Target, the molybdopterin synthase sulfur carrier subunit from Eubacteriales: MVGLMEKLNITVNLLGYLMWCPTGRGKEHRLEVDKGAKIADVLNKLNVPPEQIHVILKNGKNVDKNTALSEGDIITVSPVVAGG

Starting binder, a nanobody (VHH): QLQLVESGGGLVQPGGSLRLSCAASGFSIGNYVMAWVRQPHGKGLEYIATIYPYTSITYYSDSVKGRFTISRDNAKNTLYLQMNSLKPEDTAMYYCARLDSEDDEPTEYKGQGTQVTVSS

The two are predicted to dock like this:
């Protein structure tokens, strides 16, 4: 096995109050993750509670949390809002 | 107008307990992300406990997880922090915070704080 570790560069946009989930707080998070990572792995790293998530978009398309990441992915996460 | 008033701080021995309160007015506490934030003397702010709207899911920093519990009483519009097994490193000014995201910008509103001192 070659000793190289492949990394992916992605962007996660946490909308609404979800921007208060990560320690660093904020909407946009530019992350380097291991090849093979899923959206759920990144959201867990950012401490985004799954119960607060309404919709996940990958490059504008609705996806679930078990979707694999690719280089340059833009992930947008929107929160559960007041019950209406 | 928005107001947050912390109380319940004081001097306590290591291993002791304290319960902090935050009386909120001007908004309904259950509709916002609320947090306890602490600042040890001469150091930066640390977000130690958070409670989310609608689901009441909580998050704790590693420094307090298992020892502190955030909760709220919506009828009294009051946020609480139960602190158990206190250590000298928990000595800090403790603030109640409302965490807003209006216009996709994080904005926080804090009260005046209440001092907690853990010392023999």
């Amino acid at each position: 096995m070659v000793g190289l570790m492949e990394k992916l560069n992605i962007t996660v946009n946490l909308l609404g109050y979800l921007m208060w989930c990560p320690t660093g707080r904020g909407k946009e998070h530019r992350l380097e993750v291991d090849k093979g990572a899923k959206i759920a792995d990144v959201l867990n790293k950012l401490n985004v509670p799954p119960e607060q998530i309404h919709v996940i978009l990958k490059n504008g398309k609705n996806v679930d949390k078990n979707t694999a990441l690719s280089e340059g992915d833009i992930i947008t996460v929107s929160p559960v809002v007041a019950g209406g | 107008q928005l107001q947050l008033v912390e109380s319940g701080g004081g001097l306590v021995q290591p291993g002791g307990s304290l319960r902090l309160s935050c009386a909120a007015s001007g908004f309904s506490i259950g509709n916002y992300v609320m947090a306890w934030v602490r600042q040890p003397h001469g150091k930066g702010l640390e977000y130690i406990a958070t409670i989310y709207p609608y689901t009441s899911i909580t998050y704790y920093s590693d420094s307090v997880k298992g020892r502190f519990t955030i909760s709220r009483d919506n009828a009294k519009n009051t946020l609480y922090l139960q602190m158990n097994s206190l250590k000298p490193e928990d000595t800090a000014m403790y603030y109640c915070a409302r965490l807003d995201s209006e216009d996709d910008e994080p904005t926080e509103y804090k009260g005046q704080g209440t001092q907690v001192t853990v010392s023999s």

The site centered on the target's helical residues Y17, M19 and W20, together with P49 and the helical pair E51 and Q52. Loop residues including K27, N47, V81 and A82 completed it. In the starting complex, nanobody residues 52 to 59 mainly faced Y17 and the N47 to Q52 stretch, while CDR3 residues 99 to 106 faced the G16 to W20 stretch and K27. Numbering is sequential along each chain and follows no antibody scheme. All structures and effects on binding described here came from computation, and none was measured.

Y52V, made in the starting nanobody, decreased predicted affinity. The tyrosine had rested against target residues Y17, P49 and Q52, bridging separate parts of the site. Valine is probably too short to span them, although this variant could not be placed reliably on the target and its contacts were unknown.

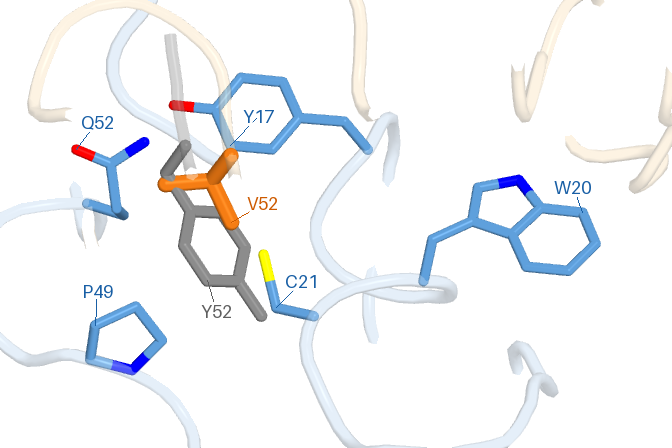
Y52V with target residues Y17, W20, C21, P49 and Q52 in blue, the old side chain in gray and the new one in orange. These views use one predicted model apiece and draw its polar contacts as dashes; the discussion ignores those that don't recur across predictions.

With L99V, predicted affinity was essentially unchanged. Valine touched target W20 as leucine had, while nanobody S101 lost its contact with target M19. A smaller aliphatic side chain thus seemed tolerable here but offered no advantage, and the starting design remained the running best.

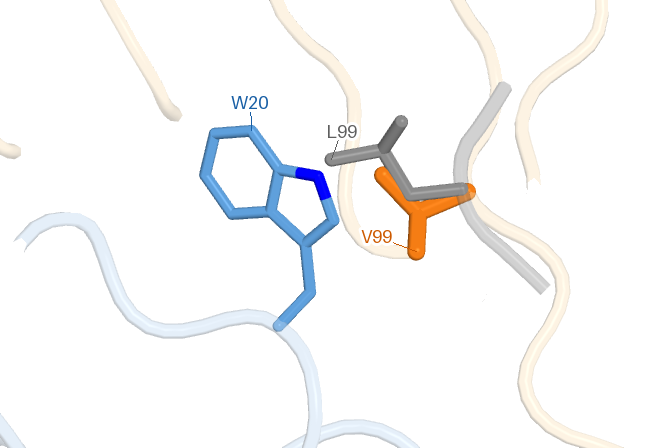
L99V beside target residue W20.

The Y52T variant showed a decrease in predicted affinity. Threonine formed a hydrogen bond to target Q52 but gave up the ring's packing against Y17, P49 and Q52. Nanobody Y59 gained a hydrogen bond to the backbone of target N47 and a contact with P49. These additions apparently could not replace the broad aromatic surface of tyrosine.

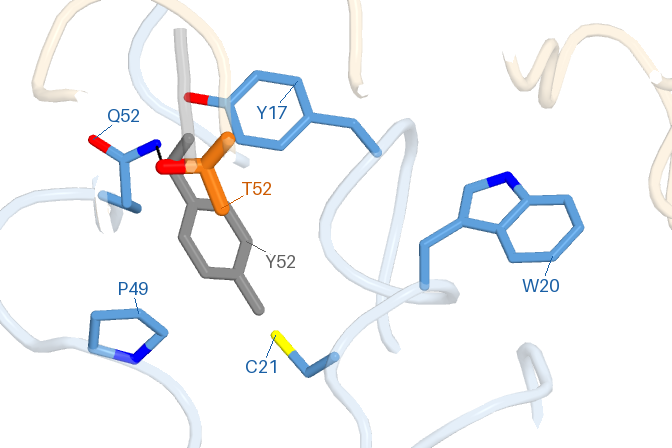
Y52T among target residues Y17, W20, C21, P49 and Q52.

D100W increased predicted affinity and became the running best. Aspartate had engaged the target only through a hydrogen bond from its own backbone to W20. Tryptophan kept that bond and laid its indole against target Y17. Elsewhere, nanobody D104 came to touch target M19 and nanobody E108 reached W20, while the binder's S101 lost a hydrogen bond to the Y17 backbone. The gain plausibly came from replacing a charged group with a large ring beside an aromatic patch.

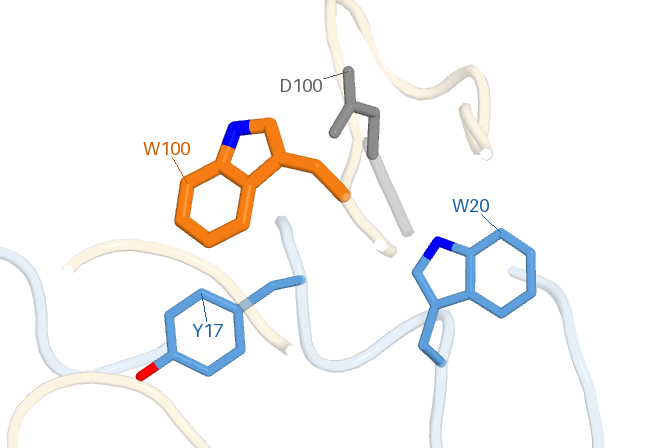
D100W with target residues Y17 and W20.

Adding L99I to the D100W design decreased predicted affinity sharply. Isoleucine still touched target W20, but the hydrogen bond from the nanobody's W100 backbone to W20 disappeared, as did one from nanobody Y52 to the W20 backbone. The binder's S101 also left target M19. Branching next to the backbone may have disturbed the local fit, but branching alone could not be the cause, since valine had been tolerated in the starting design.

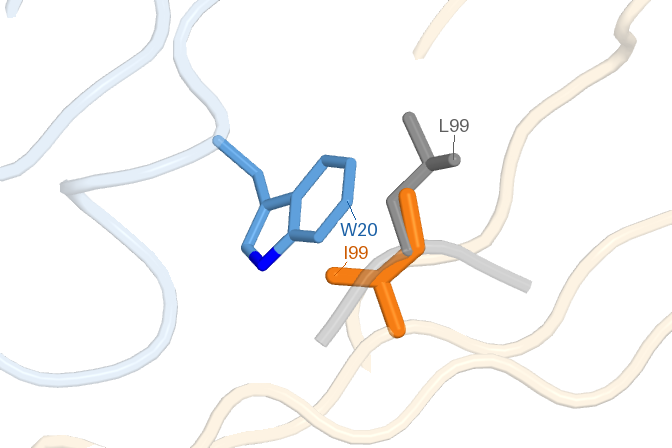
L99I in the D100W design, beside target residue W20.

Predicted affinity decreased with P106Y. Tyrosine contacted target M19 and W20, just as proline had, and found no new partner. Meanwhile, nanobody D104 lost M19 and nanobody E108 lost W20, suggesting that the bulky ring displaced its neighbors without making up for them.

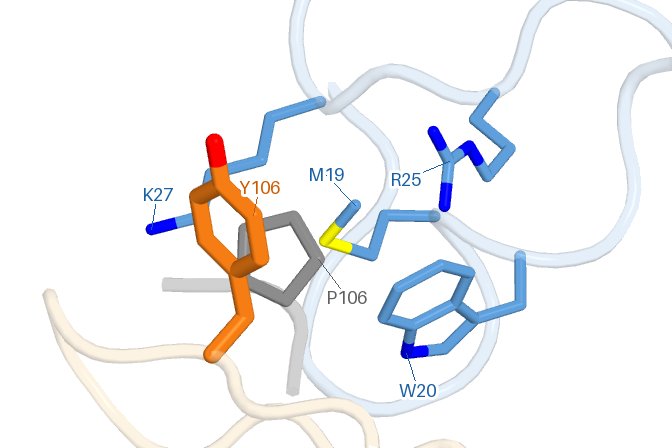
P106Y with target residues M19, W20, R25 and K27.

P106L, at the same position, increased predicted affinity. Leucine retained the contacts with target M19 and W20 and also reached R25, whose long side chain offers nonpolar surface below its charged tip. This wider coverage seemed to outweigh the loss of the hydrogen bond from nanobody Y52 to the W20 backbone, and of the contacts that nanobody Y54 and D104 had made with target Y17 and M19, respectively. The running best now carried D100W and P106L.

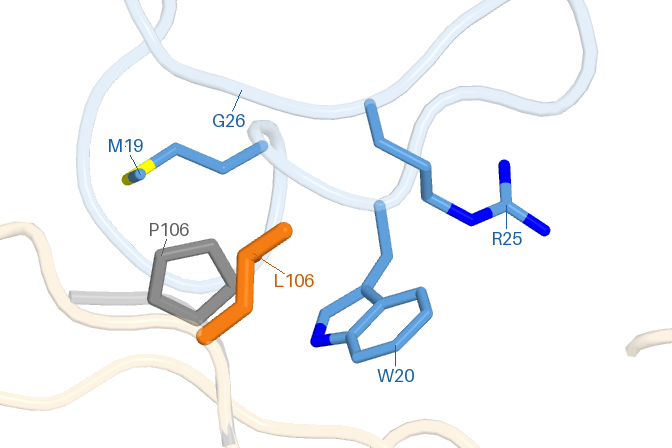
P106L with target residues M19, W20, R25 and G26.

A large decrease in predicted affinity followed L106G. Glycine removed the side chain that had covered target M19, W20 and R25, and it would also be expected to loosen the loop. Either effect could have mattered, but no dependable binding geometry emerged from which to judge.

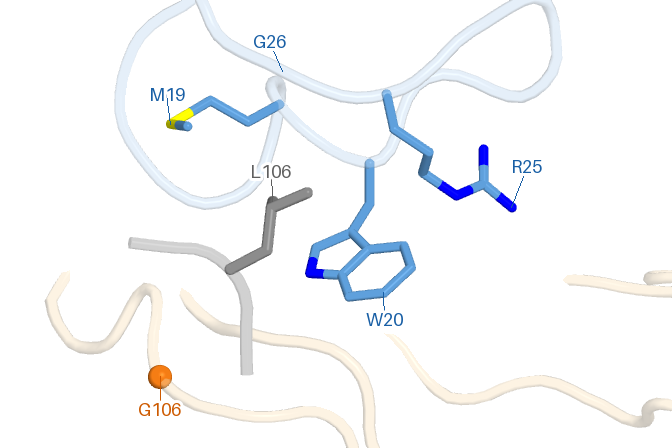
L106G laid onto the earlier design's pose, with target residues M19, W20, R25 and G26.

L106I greatly decreased predicted affinity. Isoleucine stayed against target M19 and W20 but no longer reached R25, and nanobody D104 regained its contact with M19. Because the two isomers match in size and are similarly hydrophobic, the result pointed to shape: leucine branches farther from the backbone, which may have let it extend toward R25.

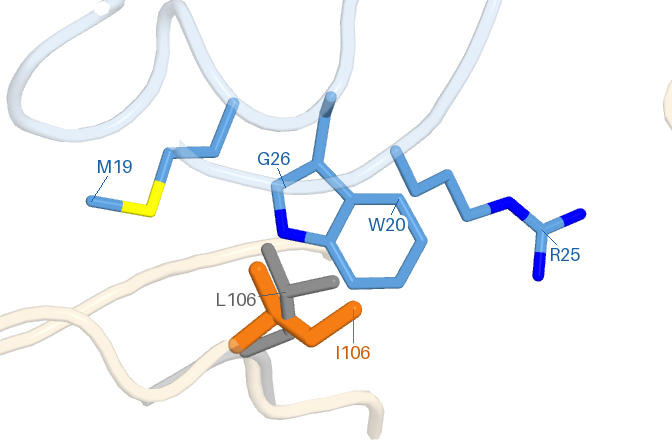
L106I near target residues M19, W20, R25 and G26.

For P53H, predicted affinity decreased steeply. Proline had sat against target Y17 while its backbone accepted a hydrogen bond from target Q52. The histidine variant's placement was too uncertain for its contacts to be read. A larger, more polar residue may have fitted poorly here, or the loop may have needed proline's rigidity to present its backbone.

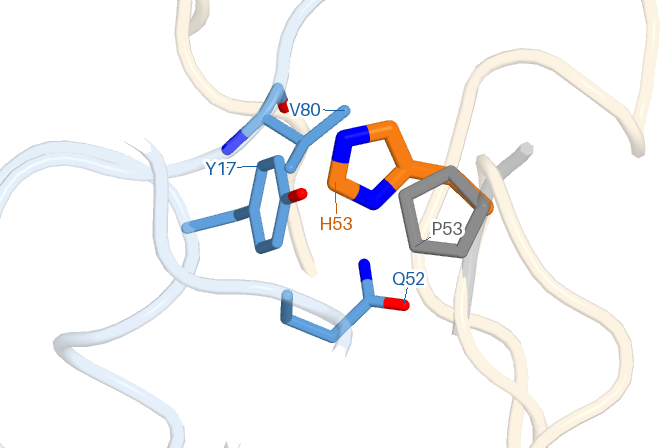
P53H laid onto the earlier design's pose, with target residues Y17, Q52 and V80.

The W100F mutation decreased predicted affinity. Phenylalanine preserved the backbone hydrogen bond to target W20 but lost the contact with Y17, leaving the same pattern that aspartate had shown. An aromatic ring as such therefore appeared insufficient, and the longer reach of the indole was the likely advantage of tryptophan.

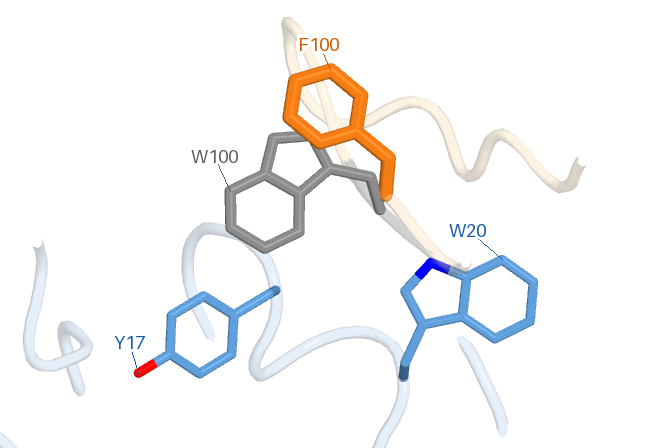
W100F beside target residues Y17 and W20.

L106M produced a large decrease in predicted affinity. Methionine kept target M19 and W20 but touched G26 in place of R25, and nanobody Y54 recovered its contact with target Y17. Glycine offers little surface in exchange for arginine, and a flexible, unbranched side chain may also have been more costly to hold in place than leucine.

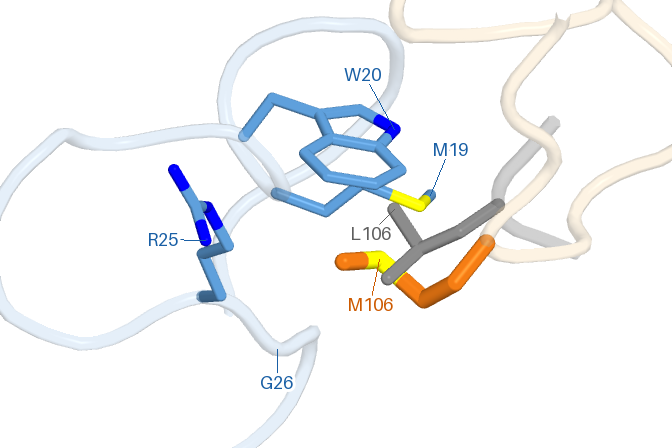
L106M with target residues M19, W20, R25 and G26.

Y59W left predicted affinity about the same. In the running best, the tyrosine lay against target P22 and N47, whereas tryptophan touched only P22. The position seemed able to accept another large aromatic residue even without the N47 contact, but the mutation was not carried forward.

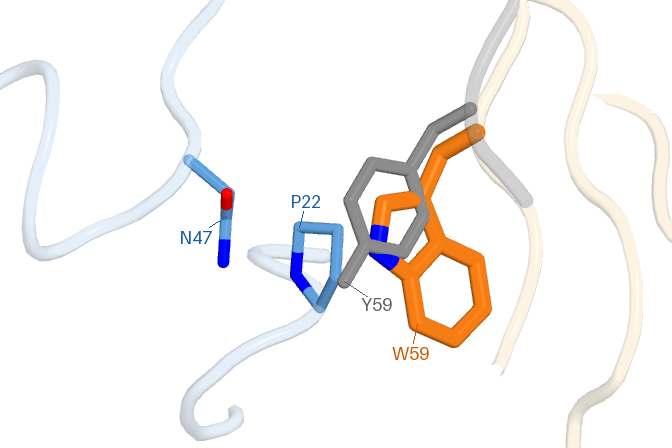
Y59W beside target residues P22 and N47.

Predicted affinity increased with I29V. Neither isoleucine nor valine at this CDR1 position made a persistent contact with the target, so the contacts did not explain the result. An indirect effect on how the loop sat against the body of the nanobody was one possibility. I29V joined D100W and P106L in the running best.

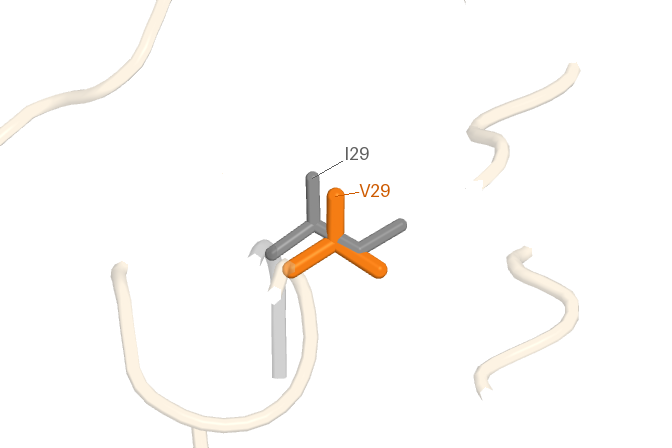
I29V in the nanobody, with no target residue close enough to be drawn.

In that triple mutant, Y59H decreased predicted affinity. Tyrosine had leaned on target N47, while histidine made no lasting contact with the target. Taken with the neutral tryptophan variant, this suggested that position 59 needed a ring large enough to reach the target surface.

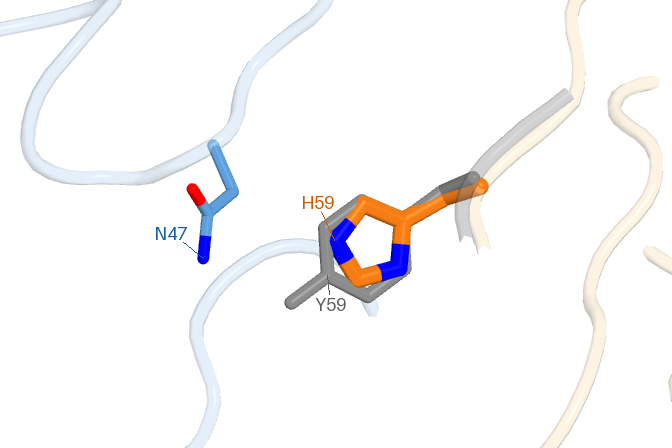
Y59H near target residue N47.

L99I, this time made in the triple mutant, decreased predicted affinity. Like leucine, isoleucine contacted target W20. Nanobody V33 gained a contact with W20, nanobody T50 formed a hydrogen bond to it, and nanobody Y47 reached target R25. However, W20 lost its contact with the binder's E108 and its hydrogen bond with the W100 backbone. That bond vanished in both L99I variants, making its loss a plausible shared cause.

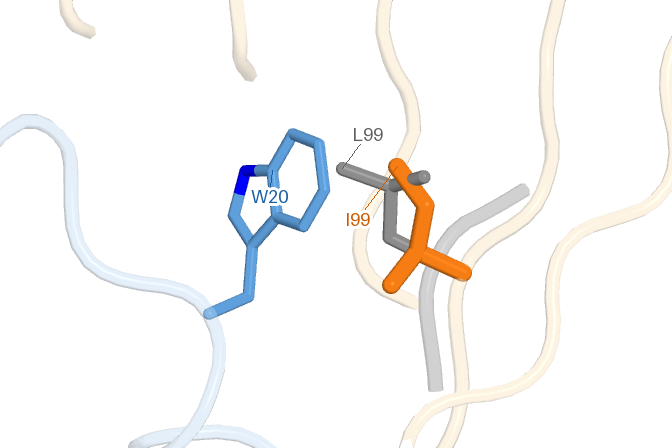
L99I in the triple mutant, beside target residue W20.

The reversion L106P strongly decreased predicted affinity. Proline held on to target M19 and W20 but fell short of R25. Nanobody Y47 also lost its contact with W20, while nanobody D104 returned to M19. The result agreed with the earlier exchange in the opposite direction and supported a role for the reach to R25.

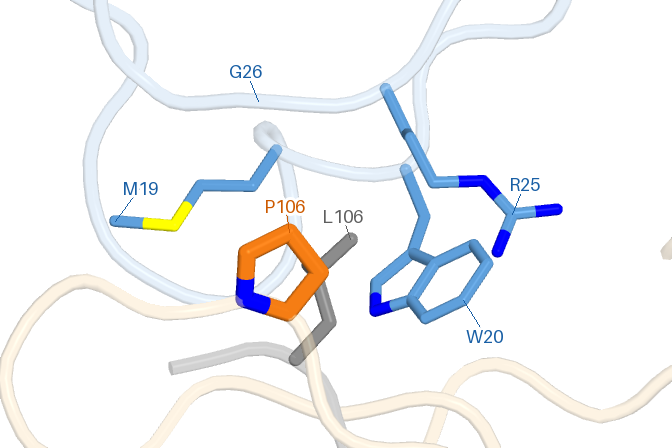
L106P with target residues M19, W20, R25 and G26.

The best design overall carried I29V, D100W and P106L. Its predicted affinity was far higher than that of the starting nanobody, and its interface was modelled with confidence.

Final sequence: QLQLVESGGGLVQPGGSLRLSCAASGFSVGNYVMAWVRQPHGKGLEYIATIYPYTSITYYSDSVKGRFTISRDNAKNTLYLQMNSLKPEDTAMYYCARLWSEDDELTEYKGQGTQVTVSS

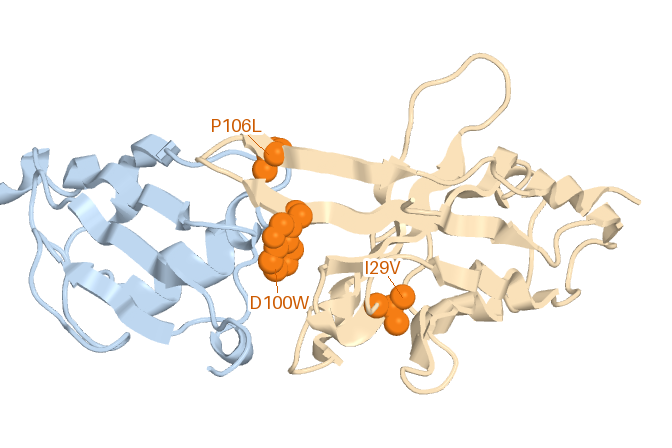
The whole final complex, with the target in pale blue, the nanobody in pale orange and the side chains of V29, W100 and L106 as orange spheres.

Taken together, the predictions favored a binder that covered target Y17, M19 and W20 with closely fitted nonpolar side chains. In CDR3, they favored tryptophan at 100, large enough to reach Y17 while its backbone bonded to W20, and leucine at 106, the only residue tried there that also contacted target R25. Leucine at 99 suited W20, with valine tolerated in the starting design. In and near CDR2, they favored tyrosine at 52 to bridge target Y17, P49 and Q52, proline at 53, and a large aromatic residue at 59. Valine was preferred to isoleucine at 29, for reasons not visible at the interface.

Other nanobody residues supported the final interface but were never varied, so their preferences remained unknown. These included Y54 against target V80 to A82, T55 and I57 around target E51, and D104 in a salt bridge with target K27. The predictions argued against small side chains at 52, histidine at 53 or 59, isoleucine at 99, and aspartate or phenylalanine at 100. At 106 they disfavored every alternative tried, including isoleucine and methionine, so side-chain shape appeared to count for more there than hydrophobicity alone.